Substitutions in a minibinder against a Nocardia jejuensis DUF222 domain-containing protein

Target sequence, possibly a single domain of the protein: MSTTAGAALAAAVDALLCTTLSELPEASIVEMMREIETSERRLAVMWNRLIVQVEERSMPQHAGVRSAVRFLEDTLRISHIEAFSRFKAAQQLGTWHEVSGRELPPLLPHTAKAQEAGEISRDHARMIGKIYTRLPHGVSPELKAEAEQLMAEHSR

Starting sequence of the 81-residue binder: MDEEEKKEKKRSKALKQIFTLVITSIVAIKDGDEELFDKMIDELREIEKKTGDEDLKEFVERIIESLERRWEEAKRRRRRR

Backbone model:
């Protein structure tokens, strides 16, 4: 459990909130917007990882609720739509584990990599995931991976 | 049924169509089939033109750019005597 990393994040946010924006040139405003957006995109990776822990450790059952989605709603005080969206993202983009404890690559490895780099928005990653679930069974795994890689490719 | 439900159904149908065009385009790239590739790009541009969904429009445009980049790379790697 890393309360040290969480404290560092909070301190960084505090520093941002203390910045006097009226003294910054327009270019610095744009740069700050880009930095915040990139960071928010990268934080989605941590949500995926945390939700993997919630599901793999049966934390909803230990808390007396029947599903990870409900657990997220109750714990974070977010809507069902938002909780479901975060859970679906974790299913497709998270690093799950075998019974042996060995890490499994994400179902959408190229999209997950782009997310970790802050190169893909949450909405874009969700569209790729929706398209992927509509793949016919006759499409080879290699072709599916190529299509996923192509759709995850973006310039910032 | 209201207009929001109709809009979501139309978006879902477009996503399904985009998938088919992407897969076919990749096959065309592998086969060096320029006529099929050009046709698939044209169909993607039709979706881009027809949609009122700005997020989908931007998504399709980026897909086309990626496909064209891969086509040019594949073309450079093919050797002919």
């Amino acid at each position: 459990m890393s309360t040290t990393a969480g404290a560092a994040l909070a301190a960084a946010v505090d520093a941002l909130l203390c910045t006097t924006l009226s003294e910054l040139p327009e270019a610095s405003i744009v740069e700050m917007m880009r930095e915040i957006e990139t960071s928010e995109r990268r934080l989605a990776v941590m949500w995926n990882r945390l939700i993997v822990q919630v599901e793999e450790r049966s934390m909803p059952q230990h808390a007396g609720v029947r599903s990870a989605v409900r657990f997220l709603e109750d714990t974070l005080r977010i809507s069902h739509i938002e909780a479901f969206s975060r859970f679906k993202a974790a299913q497709q983009l998270g690093t799950w584990h075998e019974v042996s404890g060995r890490e499994l690559p994400p179902l959408l490895p190229h999209t997950a990599k782009a997310q970790e780099a802050g190169e893909i928005s949450r909405d874009h990653a969700r569209m790729i995931g929706k398209i992927y679930t509509r793949l016919p069974h006759g499409v080879s795994p290699e072709l599916k991976a190529e299509a996923e890689q192509l759709m995850a490719e973006h310039s910032r | 049924m209201d207009e929001e439900e109709k809009k979501e159904k139309k978006r879902s149908k477009a996503l399904k169509q985009i998938f088919t065009l992407v897969i076919t385009s990749i096959v065309a790239i592998k086969d060096g089939d320029e006529e099929l590739f050009d046709k698939m790009i044209d169909e993607l541009r039709e979706i881009e033109k027809k949609t009122g969904d700005e997020d989908l429009k931007e998504f399709v445009e980026r897909i086309i750019e990626s496909l064209e980049r891969r086509w040019e790379e594949a073309k450079r790697r093919r050797r002919r005597r």

The site was a mostly helical surface, with a hydrophobic stretch formed by target Met127, Ile128, Ile131, Leu135, Leu143, Ala147, Leu150 and Met151, and charged residues alongside. The binder met it with helices 1 and 3. All structures and effects reported here were computed, not measured. Each mutant was made from, and compared with, the best design so far, called the template. Substitutions always refer to the binder.

The first mutant combined Glu8→Ala and Ile26→Glu in helix 1. Glu8 had formed a salt bridge with target Lys130, and Ile26 had rested against target Leu143, Glu146 and Ala147. The predicted verdict was greatly reduced binding, and no reliable pose emerged. A carboxylate was probably unwelcome among hydrophobic residues and beside another glutamate, although the lost salt bridge may also have mattered.

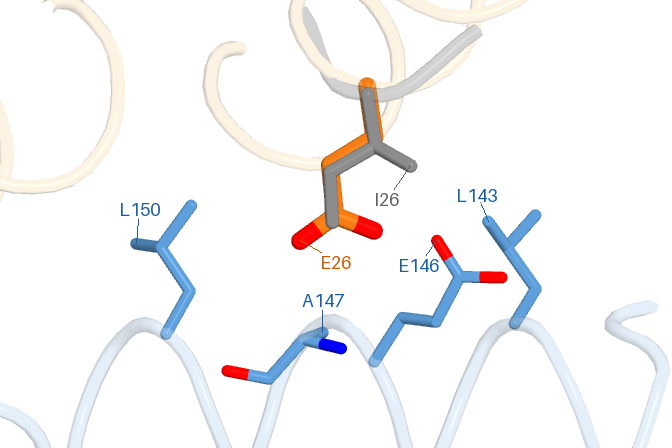
Ile26→Glu laid onto the earlier pose near target Leu143, Glu146 and Ala147, with the old side chain gray, the new one orange and target residues blue. These views use one predicted model apiece and draw its polar contacts as dashes; the text follows the consensus of the predictions, so the two can differ.

Arg11→Tyr and Ser12→Glu replaced an arginine lying near target Arg126 and a serine hydrogen-bonded to target Arg134. Introducing them improved predicted binding, and this mutant became the template. In a shifted pose, Tyr11 grazed target His124, while Glu12 paired with target Lys130 and binder Glu8 with target Arg126. Relief of repulsion and better charge matching plausibly contributed.

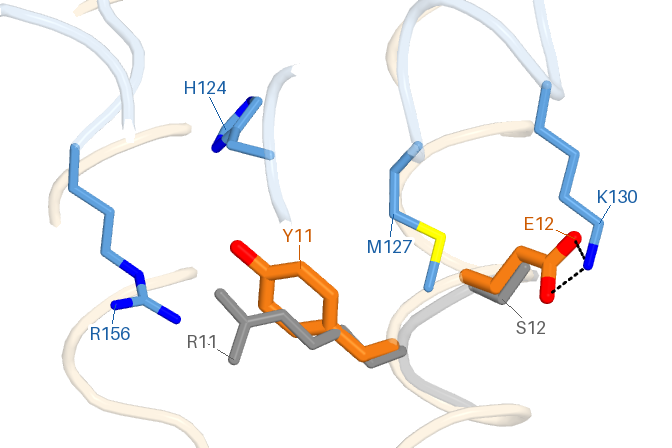
Arg11→Tyr and Ser12→Glu near target His124, Met127 and Lys130, with the old binder laid onto the new pose.

Ile18→Thr and Lys30→Arg altered a contact with target Met151 and a salt bridge to target Glu146. This mutant was expected to bind about as tightly as the template, which was kept. Both interactions survived, and Arg30 also reached target Glu142, so additional salt bridges brought no evident net benefit.

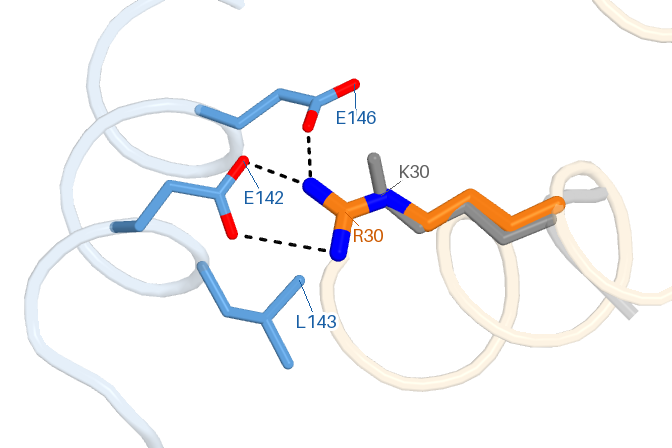
Lys30→Arg beside target Glu142, Leu143 and Glu146.

Phe19→Val and Phe59→Asp removed two aromatic rings. Phe19 had lain among target Ile131, Leu135, Ala147, Glu148 and Met151, and Phe59, in helix 3, against target Met151, His154 and Ser155. The computed verdict was reduced binding. The pose moved, leaving Val19 on target Ile131, Arg134 and Leu135, and Asp59 on target Met127. Neither covered target Met151, suggesting a loss of hydrophobic burial.

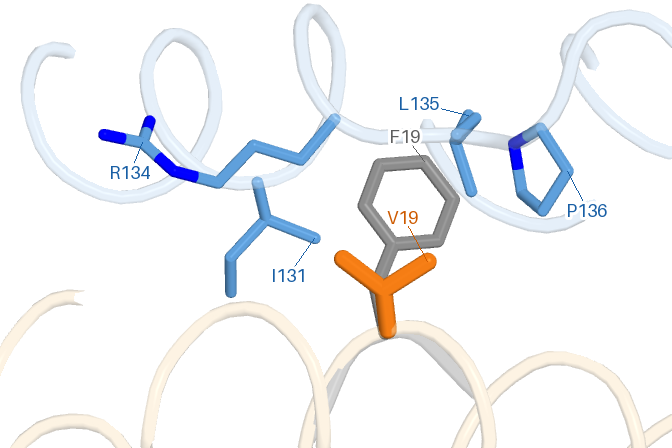
Phe19→Val near target Ile131, Arg134 and Leu135, with the old binder laid onto the new pose.

Phe19→Lys and Ile26→Arg replaced the same Phe19 ring and an isoleucine touching target Leu143, Glu146, Ala147 and Leu150. Introducing them gave a steep decline in predicted binding, and the binder could not be placed with confidence. Burying positive charges on a largely nonpolar surface was the likely cost.

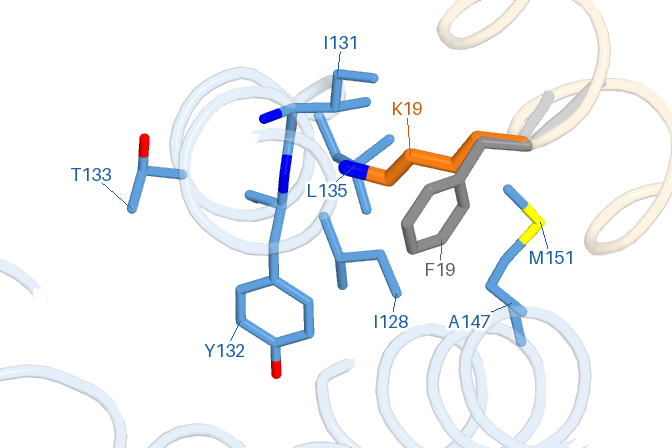
Phe19→Lys laid onto the earlier pose near target Ile131, Leu135 and Met151.

Leu15→Phe enlarged a residue that had touched only target Met127, while Ile26→Leu reshaped the contact around target Leu143. This mutant was predicted to bind more tightly than the template and replaced it. Phe15 spanned target His124, Met127, Ile128 and Met151, whereas Leu26 kept the isoleucine's partners. The ring's wider coverage offered an explanation, but neither substitution was tested alone.

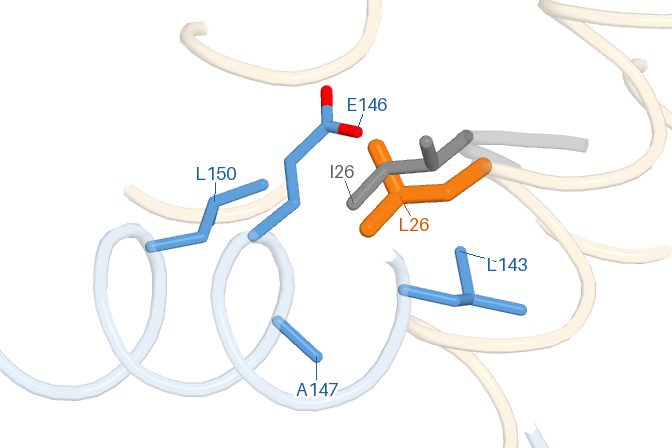
Ile26→Leu against target Leu143, Glu146, Ala147 and Leu150.

Ile23→Met came with Arg69→Ser. Ile23 had contacted target Leu135, Val139, Leu143 and Ala147, and Arg69 had only brushed target His154. The modelled verdict was essentially unchanged binding, and the template stayed. Met23 retained most of those neighbors and Ser69 had no stable partner, consistent with one conservative and one peripheral change.

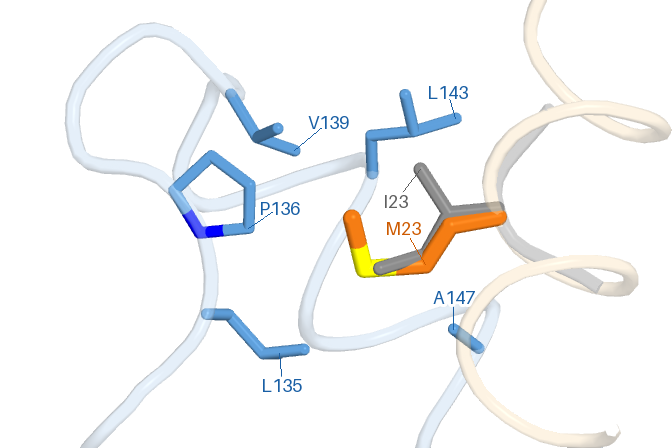
Ile23→Met near target Leu135, Val139, Leu143 and Ala147.

Phe19→Leu was paired with Arg70→Asn. Phe19 by now also reached target Ile128, while Arg70 lay on target Leu150 and formed salt bridges with target Glu146 and Glu153. Introducing the pair lowered predicted binding. Leu19 gained target Tyr132 but lost target Ile128, Ala147 and Glu148, and Asn70 scarcely reached target Leu150. Reduced packing, lost charge pairing or both could have been responsible.

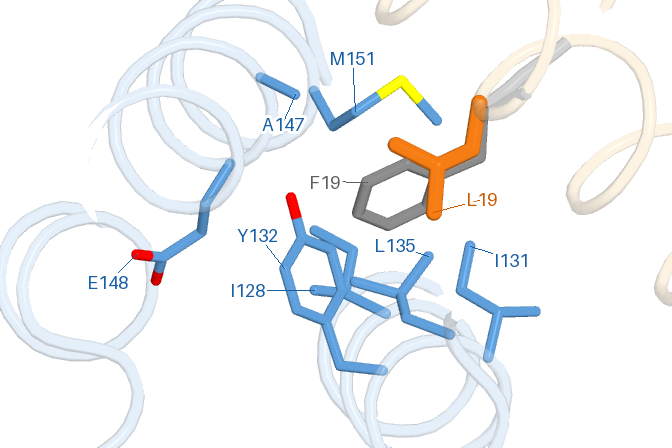
Phe19→Leu among target Ile128, Ile131, Tyr132, Leu135 and Met151.

Glu12→Gln and Asp55→Thr neutralized two acids, the first paired with target Lys130 and Arg134 and the second with target Arg156. The mutant was expected to bind roughly as tightly as the template and was not adopted. Gln12 still touched target Met127, and Thr55 skimmed target Arg156. These salt bridges seemed dispensable, though new contacts elsewhere may have compensated.

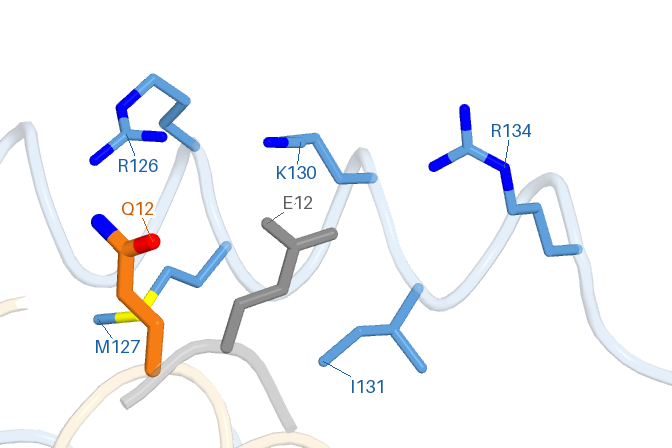
Glu12→Gln near target Met127, Lys130 and Arg134.

Tyr11→Pro and Phe59→Ile changed a tyrosine resting on target Met127 and a ring contacting target His124, Met151, His154 and Ser155. The predicted verdict was sharply reduced binding. Pro11 hardly met target Met127, Ile59 kept only target His154 and Ser155, and binder Glu8 and Glu12 lost salt bridges. Proline, which lacks a backbone amide hydrogen, may have disturbed helix 1, but its effect was not isolated.

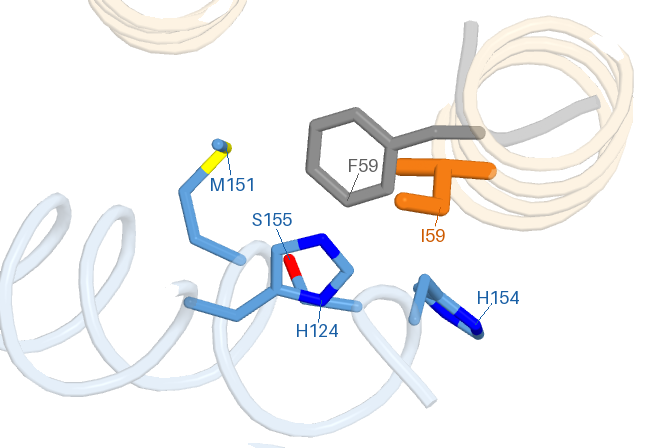
Phe59→Ile near target His124, Met151, His154 and Ser155.

Ile23→Phe and Phe59→Leu changed the residue facing target Leu135, Val139, Leu143 and Ala147, along with that same helix 3 ring. Introducing them improved computed binding, and both were carried forward. Phe23 added target Pro136 and Lys144, Leu59 touched only target His154, and binder Phe15 spread onto target Ile131 and Ser155. Broader packing by helix 1 may have outweighed the smaller footprint at position 59.

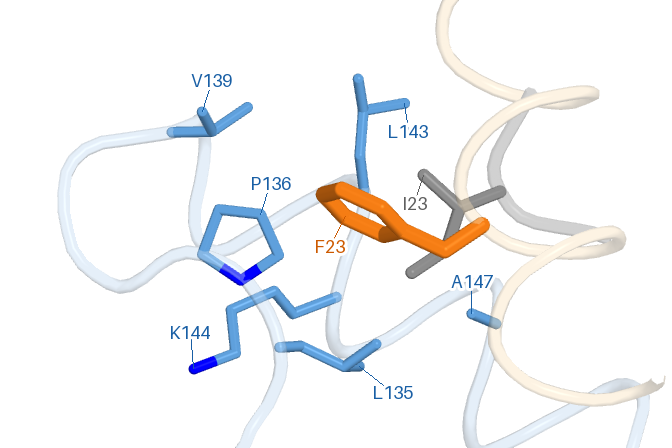
Ile23→Phe near target Leu135, Pro136, Val139 and Lys144.

Phe23→Val and Val27→Ser shrank the new ring and a valine that had leaned on target Leu143. This mutant was predicted to bind more tightly than the template and succeeded it. Val23 held target Leu135, Val139 and Leu143, while Ser27 made little contact. Binder Ile63 gained target Leu150, and binder Ser66 gained target His154. The local contacts did not explain the gain, although smaller side chains may have let helix 3 settle better.

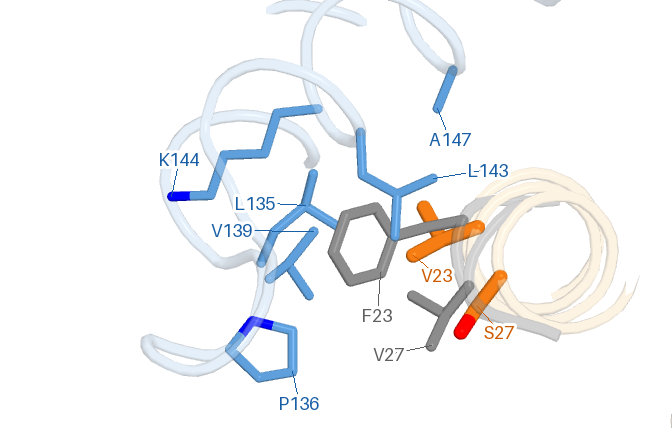
Phe23→Val and Val27→Ser near target Leu135, Val139 and Leu143.

Glu12→Asp shortened the acid paired with target Lys130, and Leu26→Met replaced a residue seated on target Leu143, Glu146 and Ala147. The modelled verdict was much weaker binding. Asp12 lost the salt bridge, Met26 traded target Ala147 for Leu150, and binder Tyr11, Phe15 and Arg70 lost contacts. Because Gln12 had been tolerated, the missing bridge alone seemed insufficient, and side-chain shape at either position may have mattered.

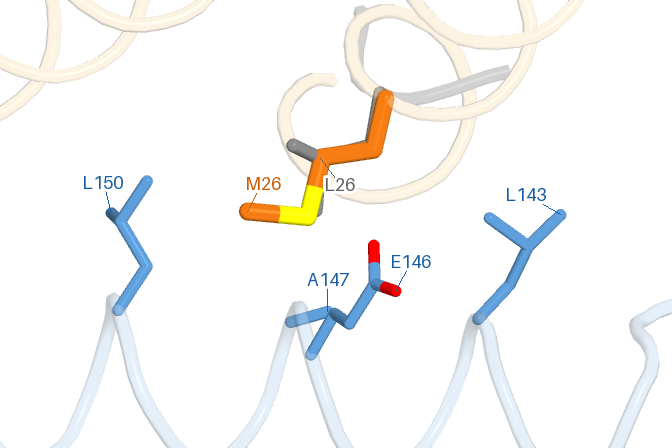
Leu26→Met beside target Leu143, Glu146, Ala147 and Leu150.

Lys16→Glu and Phe19→Tyr changed a lysine lying on target Ile131 and the ring among target Ile128, Ile131, Leu135, Ala147 and Met151. Introducing them produced no clear shift in predicted binding, so the template remained. Glu16 added a salt bridge to target Arg134, and Tyr19 kept all the ring's partners except target Leu135, suggesting that another aromatic residue could serve.

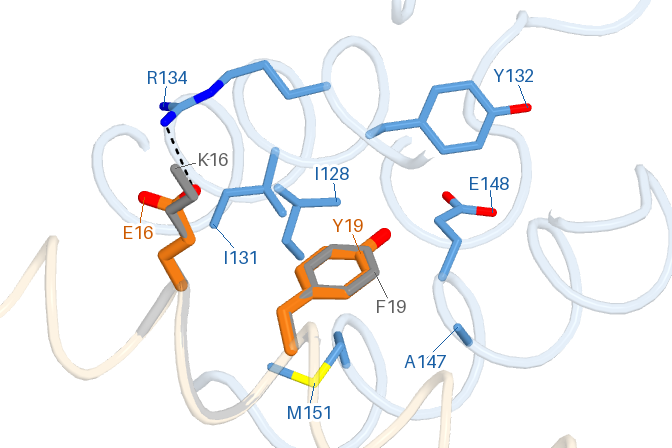
Lys16→Glu and Phe19→Tyr near target Ile128, Ile131, Arg134 and Met151.

Phe19→Tyr was also combined with Lys30→Arg, where the lysine no longer had a stable target contact. The mutant was expected to bind about as tightly as the template and was set aside. Tyr19 packed as before, and Arg30 only grazed target Ser140 and Leu143, probably too lightly to matter.

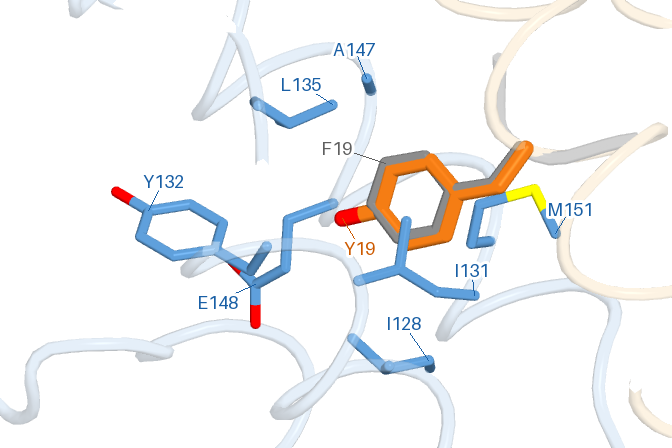
Phe19→Tyr among target Ile128, Ile131, Ala147 and Met151.

Lys16→Glu, at the contact with target Ile131, was then joined by Thr24→Gly, at a position with no lasting target partner. The computed verdict was essentially unchanged binding, and the template was kept. Glu16 again paired with target Arg134, and Gly24 stayed out of contact. The added bridge apparently offered little, perhaps because water competes for surface charges.

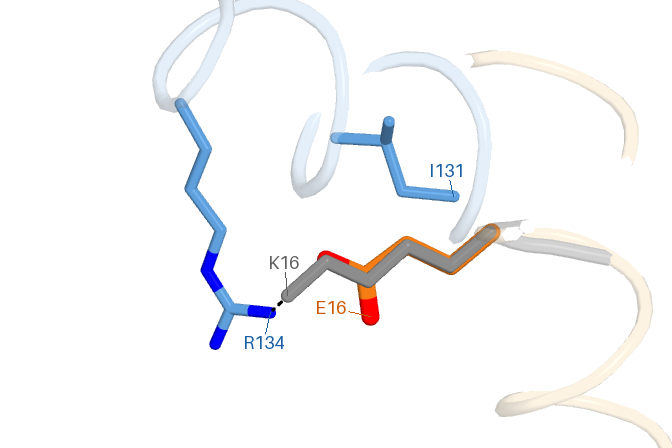
Lys16→Glu beside target Ile131 and Arg134.

The best design was therefore the template established by Phe23→Val and Val27→Ser, and it was predicted to bind far better than the start. Relative to the start, it carried Arg11→Tyr, Ser12→Glu, Leu15→Phe, Ile23→Val, Ile26→Leu, Val27→Ser and Phe59→Leu.

Its sequence: MDEEEKKEKKYEKAFKQIFTLVVTSLSAIKDGDEELFDKMIDELREIEKKTGDEDLKELVERIIESLERRWEEAKRRRRRR

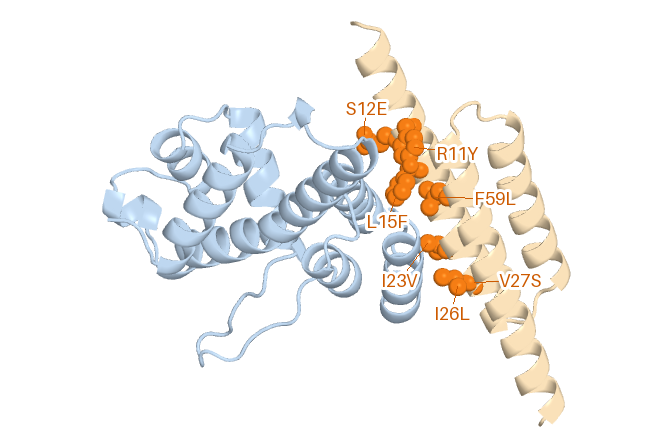
The whole final complex, with the target pale blue, the binder pale orange and side chains that differ from the start as orange spheres.

Overall, the predictions favored a hydrophobic face on binder helix 1. This had Phe15 and an aromatic residue at 19 over target Ile128, Ile131 and Met151, with binder Ile18 and Val22 in support and Leu26 on target Leu143 and Ala147. Binder position 23 accepted several nonpolar side chains and did best as valine alongside Ser27. On helix 3, Leu59, Arg62, Ile63 and Leu67 covered the region from target Leu150 to His154, and Arg70 paired with target Glu146. Near the target's basic residues, the predictions favored binder Tyr11 with glutamate or glutamine at 12, while extra salt bridges from 16 or 30 added little. With the caveat that substitutions came in pairs, they argued against charges at binder positions 19, 26 and 59, smaller aliphatic residues at 19, proline at 11, and Asp12 together with Met26.